# Mutations in a minibinder against a DUF669 domain-containing protein

The target is a DUF669 domain-containing protein.

Target sequence: MSFFGNIDTQESSFEMTGGDLAPIPKDTRVLAICEEAKNSEYNGDRYINLKWRVSQPAEFANRVLFQKLRVYSLDKAEAHKRMLAAIATNAGGKLFAAMQKAGEQEPSDMSLSTITNSPMVLLLDVWELDDKSKSGNWVKSVSARKAGSAQAQQAVKPAQAPAPTPPPSDVFEDDIPF

Starting binder sequence: SEEEIKKKLKKKIIKLVDKLVEAYKKLGKEDEATYVQYEYYQYLAENKNDFTVEELEDSIKELEKELEEAEKEAEEN

All structures and binding changes here come from computational prediction, not measurement.

## Tyrosine 41 to glutamine, glutamate 62 to leucine

This double mutation likely disfavors complex formation, so the starting design remains the incumbent, the best so far. In the binder's second helix, Tyr41 lies against target Trp127, Leu129 and Lys134, while Glu62, in the third, only grazes the target. Losing the broad aromatic ring is a plausible cost, but the mutant cannot be placed reliably.

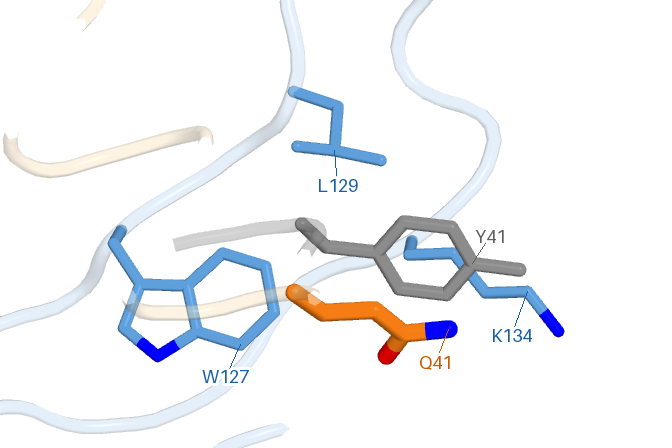
Tyrosine 41 to glutamine near target Trp127, Leu129 and Lys134, with the old side chain gray, the new one orange and target residues blue. In every panel, a dashed line is a polar contact in that particular model; only those that persist from model to model count as bonds in the text.

## Lysine 25 to arginine, threonine 34 to alanine, tyrosine 40 to glycine

The predicted verdict is neutral, and the incumbent stays. Binder Lys25, in the first helix, has no lasting target contact. In the second, Thr34 rests on target Phe66, and Tyr40 packs and hydrogen-bonds with target Tyr42. The mutant's placement is uncertain, leaving it unexplained why trimming both costs so little.

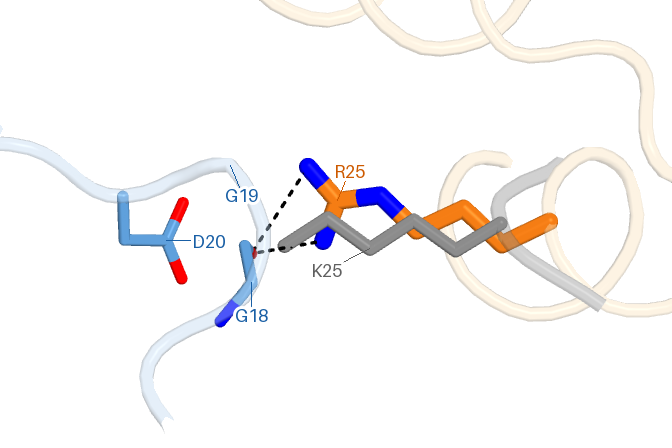
Lysine 25 to arginine, with target Gly18, Gly19 and Asp20.

## Aspartate 31 to serine, alanine 45 to arginine

Set against the incumbent, this mutant has inferior predicted binding and no dependable pose. Serine cannot keep binder Asp31's salt bridge to target Lys51, and arginine may crowd the spot where binder Ala45 meets target Trp127.

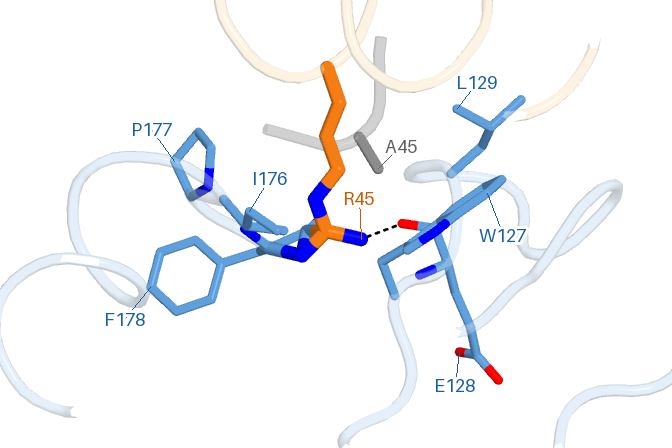
Alanine 45 to arginine, with target Trp127, Glu128 and Leu129.

## Aspartate 18 to glutamate, tyrosine 41 to phenylalanine, lysine 48 to tyrosine

These mutations likely disfavor complex formation. In the incumbent, Asp18 pairs with target Lys134, and the loop residue Lys48 with target Asp130. The mutant lengthens the acid, removes the lysine's charge and strips the hydroxyl from binder Tyr41. Any of these could matter, and no clear pose emerges to separate them.

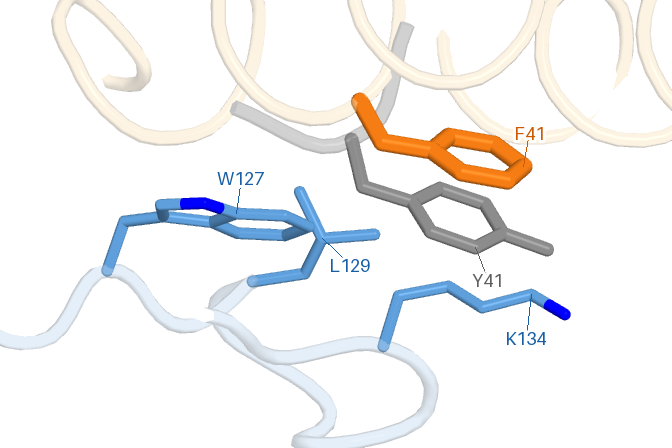
Tyrosine 41 to phenylalanine, with target Trp127, Leu129 and Lys134.

## Tyrosine 35 to glutamate, tyrosine 38 to asparagine, glutamine 42 to glycine

The computed verdict is neutral, and the mutations are not kept. Binder Tyr35 packs against target Phe66 and hydrogen-bonds to target Tyr47, whereas glutamate bonds to target Asn49. Binder Asn38 only brushes target Phe66, losing the tyrosine's packing and its bond to the backbone of target Lys68. Binder Gly42 gives up glutamine's hydrogen bond to target Trp127. The thinner interface does not explain the even result.

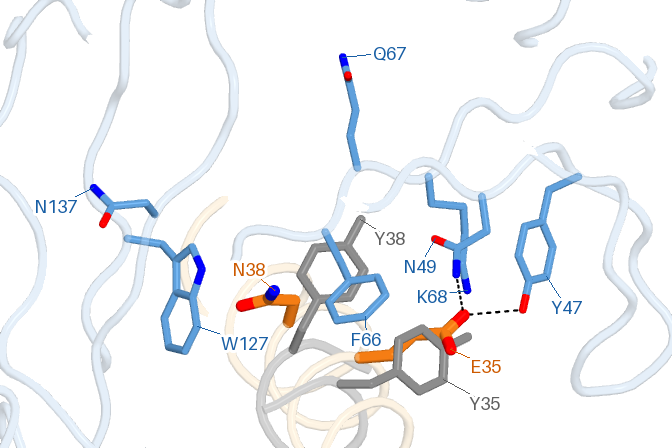
Tyrosine 38 to asparagine and tyrosine 35 to glutamate, with target Tyr47, Asn49, Phe66 and Lys68.

## Lysine 25 to tyrosine, glutamine 37 to asparagine, glutamine 42 to phenylalanine

Predicted binding falls below the incumbent's, and the pose is unresolved. Of the original binder residues, only Gln42 consistently touches the target. A rigid phenyl ring may fit poorly against target Trp127, although the other mutations could contribute.

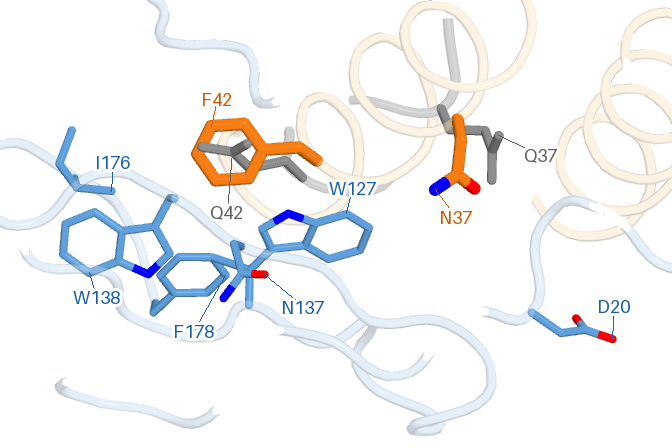
Glutamine 42 to phenylalanine and glutamine 37 to asparagine, with target Asp20, Trp127 and Trp138.

## Aspartate 31 to glutamate, tyrosine 38 to isoleucine, alanine 45 to arginine

This combination likely hinders complex formation and yields no trustworthy pose. Glutamate preserves the charge facing target Lys51, but isoleucine lacks binder Tyr38's hydrogen-bonding hydroxyl. Binder Arg45 appears in another losing mutant, suggesting, without isolating the cause, that space beside target Trp127 is limited.

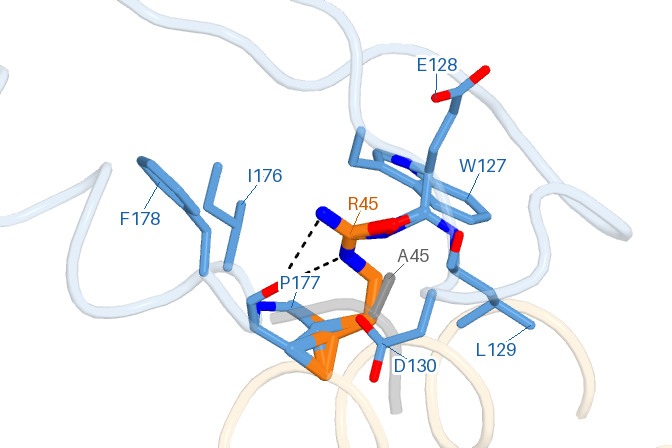
Alanine 45 to arginine, with target Trp127, Leu129 and Asp130.

## Tyrosine 38 to glutamate, glutamine 42 to isoleucine, leucine 44 to isoleucine

The verdict is a predicted loss. The original binder residues pack against target Phe66, Trp127 and Leu129, respectively. Placing a charge by a phenyl ring and beta-branched side chains in a helix could both be costly, though the mutant's contacts cannot be established.

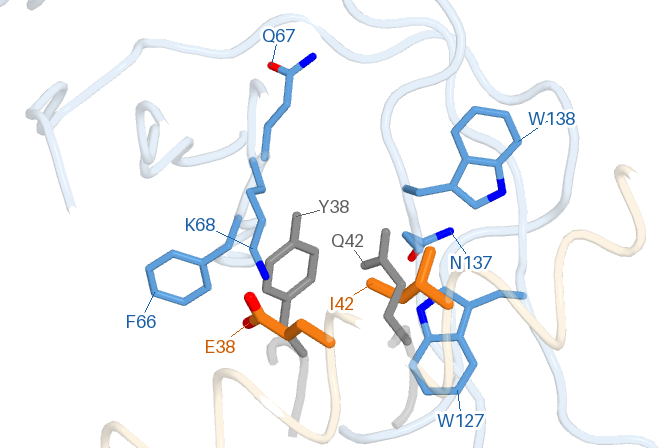
Tyrosine 38 to glutamate and glutamine 42 to isoleucine, with target Phe66, Lys68 and Trp127.

## Glutamate 39 to tyrosine, glutamine 42 to leucine, glutamate 46 to phenylalanine

Modelled binding is comparable to that of the incumbent, which is retained. Binder Glu39 and Glu46 lose their salt bridges to target Lys68 and Arg70. In a shifted pose, binder Tyr39 and Leu42 reach target Phe178, while binder Phe46 contacts target Trp127, Trp138 and Ile176. Nonpolar packing may offset the lost polar interactions.

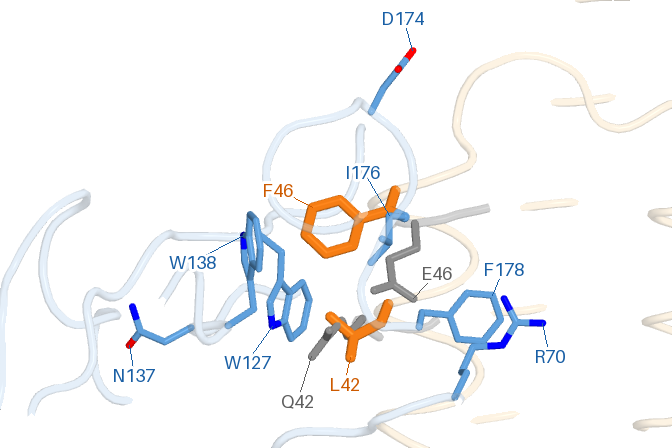
Glutamate 46 to phenylalanine and glutamine 42 to leucine, with target Trp127, Trp138, Ile176 and Phe178.

## Aspartate 18 to proline, glutamate 46 to aspartate

These mutations likely disfavor complex formation, and the binder's position becomes uncertain. Proline removes the partner of target Lys134 and may distort the binder's first helix. Aspartate may be too short to reach target Arg70 and Trp138 as binder Glu46 does.

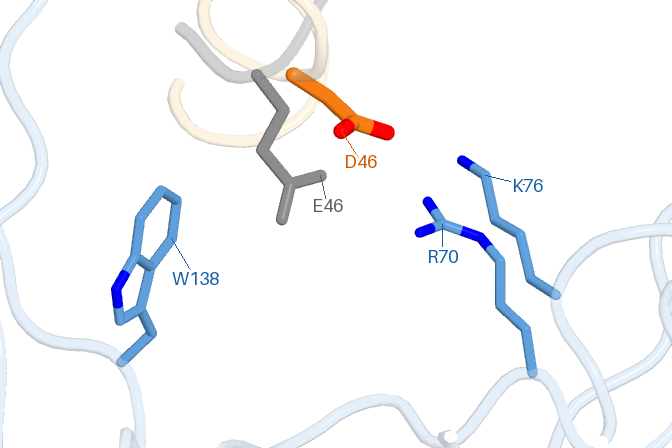
Glutamate 46 to aspartate, laid onto the incumbent's pose, with target Arg70 and Trp138.

## Tyrosine 38 to asparagine, glutamate 39 to glutamine

The modelled verdict is neutral, leaving the incumbent in place. Binder Asn38 still lies against target Phe66. Binder Gln39 trades the salt bridge with target Lys68 for packing and a hydrogen bond with target Tyr47, so that bridge appears replaceable.

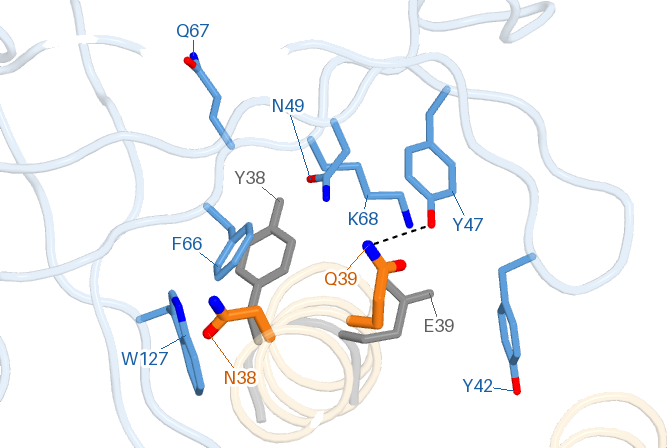
Glutamate 39 to glutamine and tyrosine 38 to asparagine, with target Tyr47, Phe66 and Lys68.

## Aspartate 31 to phenylalanine, glutamate 39 to phenylalanine, glutamate 46 to glycine

This mutant's predicted binding is inferior, with no well-defined pose. It removes the acids facing target Lys51, Lys68 and Arg70, and glycine offers little packing in exchange, which together may explain the loss.

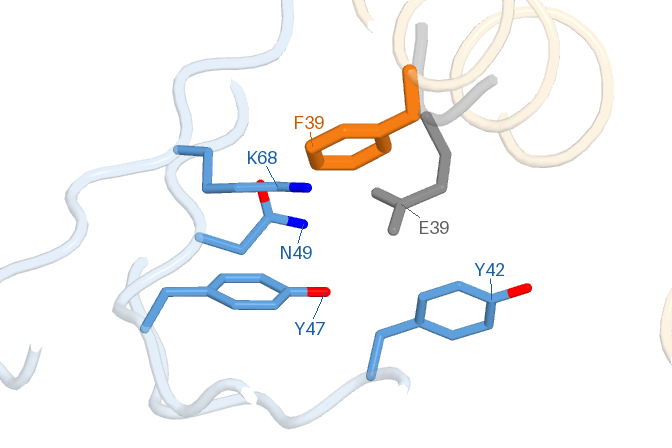
Glutamate 39 to phenylalanine, laid onto the incumbent's pose, with target Tyr42, Tyr47 and Lys68.

## Lysine 7 to glutamate, tyrosine 43 to arginine, glutamate 62 to histidine

These mutations likely favor complex formation, and the mutant becomes the incumbent. The original residues make little or no target contact, but binder Arg43 and His62 both pack against target Tyr42, whose ring suits their flat end groups. Binder Tyr35 also switches its hydrogen bond from target Tyr47 to Asn49. The new packing may outweigh binder Glu39's lost contact with target Tyr42 and the like charges of binder Glu7 and nearby target Asp130.

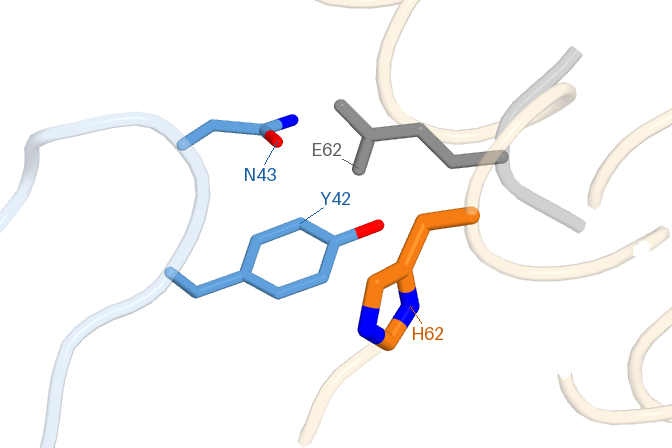
Glutamate 62 to histidine, with target Tyr42 and Asn43.

## Glutamate 39 to aspartate, tyrosine 40 to methionine, arginine 43 to isoleucine

The verdict is a computed loss against the new incumbent. Binder Tyr40 and Arg43 both contact target Tyr42, and their replacements lack flat, polar groups. The acid facing target Lys68 is also shortened. Without a reliable pose, the cause remains open.

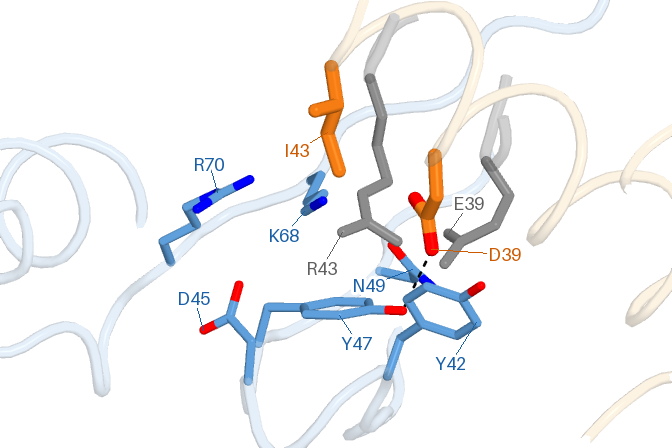
Glutamate 39 to aspartate and arginine 43 to isoleucine, with target Tyr42 and Lys68.

## Glutamate 22 to alanine, tyrosine 35 to lysine

Predicted binding is far superior to the incumbent's, and both mutations are carried forward. Binder position 22 has no persistent target contact before or after. Binder Lys35 keeps the tyrosine's packing against target Phe66 but releases target Asn49. The pose shifts: binder Thr34 reaches target Val64, and binder Asp31 gains a salt bridge to target Arg53 while approaching the like-charged target Glu35. Binder Glu39 loses its bridge to target Lys68. Reseating on the target's strands may explain the large gain, though neither mutation is tested alone.

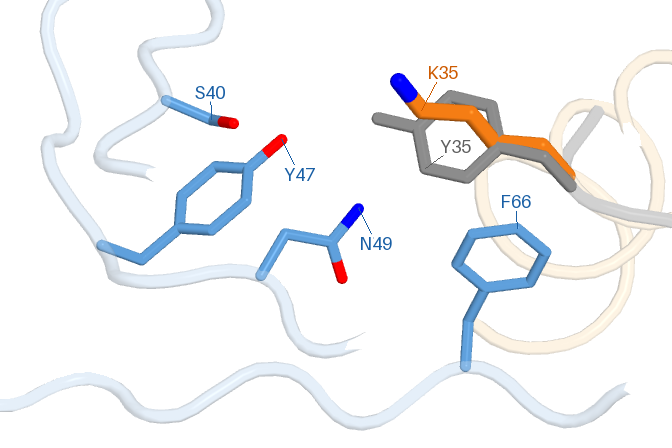
Tyrosine 35 to lysine, with target Tyr47, Asn49 and Phe66.

## Glutamate 39 to glutamine, aspartate 58 to asparagine, serine 59 to aspartate

These mutations likely favor complex formation and are kept. In the binder's third helix, Asn58 hydrogen-bonds to target Asn43, which aspartate only skims. Binder Asp59 keeps serine's hydrogen bond to target Tyr42 but loses contact with target Phe178. Binder His62 now engages target Tyr42 and Asn43, while binder Arg43 leaves that tyrosine and no longer sits near the like-charged target Lys68. Binder position 39 stays peripheral, so the polar contacts of the third helix are a plausible source of the gain.

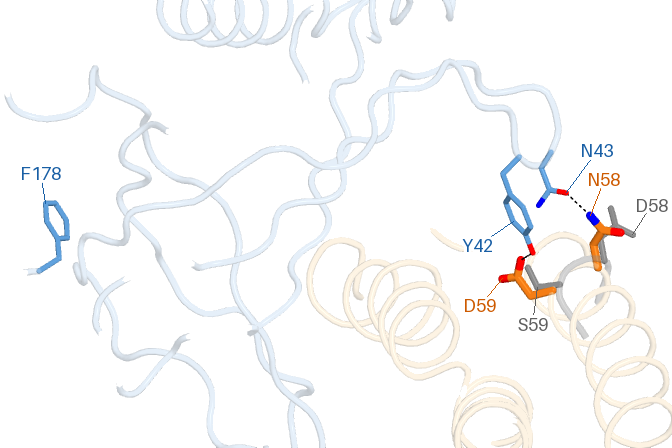
Serine 59 to aspartate and aspartate 58 to asparagine, with target Tyr42, Asn43 and Phe178.

## What the target asks of a binder

This last mutant is the best overall, with a confidently modelled interface and predicted binding far better than the starting design's.

Final binder sequence: SEEEIKEKLKKKIIKLVDKLVAAYKKLGKEDEATKVQYQYYQRLAENKNDFTVEELENDIKHLEKELEEAEKEAEEN

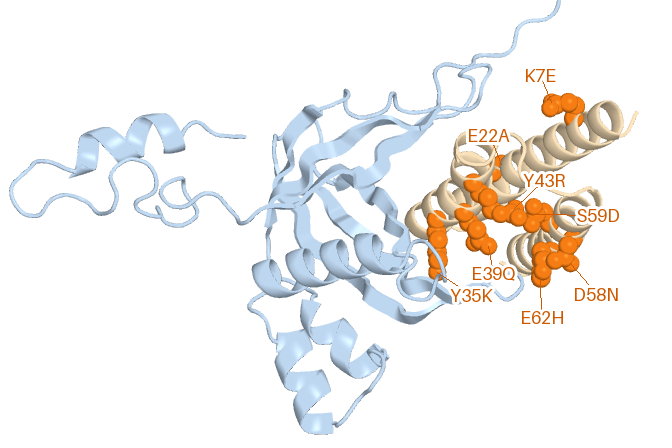
The final complex, with the target pale blue, the binder pale orange and side chains that differ from the start as orange spheres.

The predictions favor a second helix that covers the target's exposed nonpolar side chains. Binder Thr34, Lys35 and Tyr38 cover target Phe66, and binder Tyr38, Tyr41, Gln42 and a small Ala45 meet target Trp127. Binder Ile14 and Ala45 contact target Leu129. Complementary charges flank this surface: binder Asp31 with target Lys51 and Arg53, binder Asp18 with target Lys134, and binder Lys48 with target Asp130. Target Tyr42 and Asn43 suit flat or hydrogen-bonding side chains, supplied by binder Tyr40, Asn58, Asp59 and His62.

Binder positions 38, 39 and 42 tolerate some replacements. The predictions argue against arginine at binder position 45 and against replacing binder Asp18, Asp31 or Tyr41, although each caution rests on mutants carrying several mutations.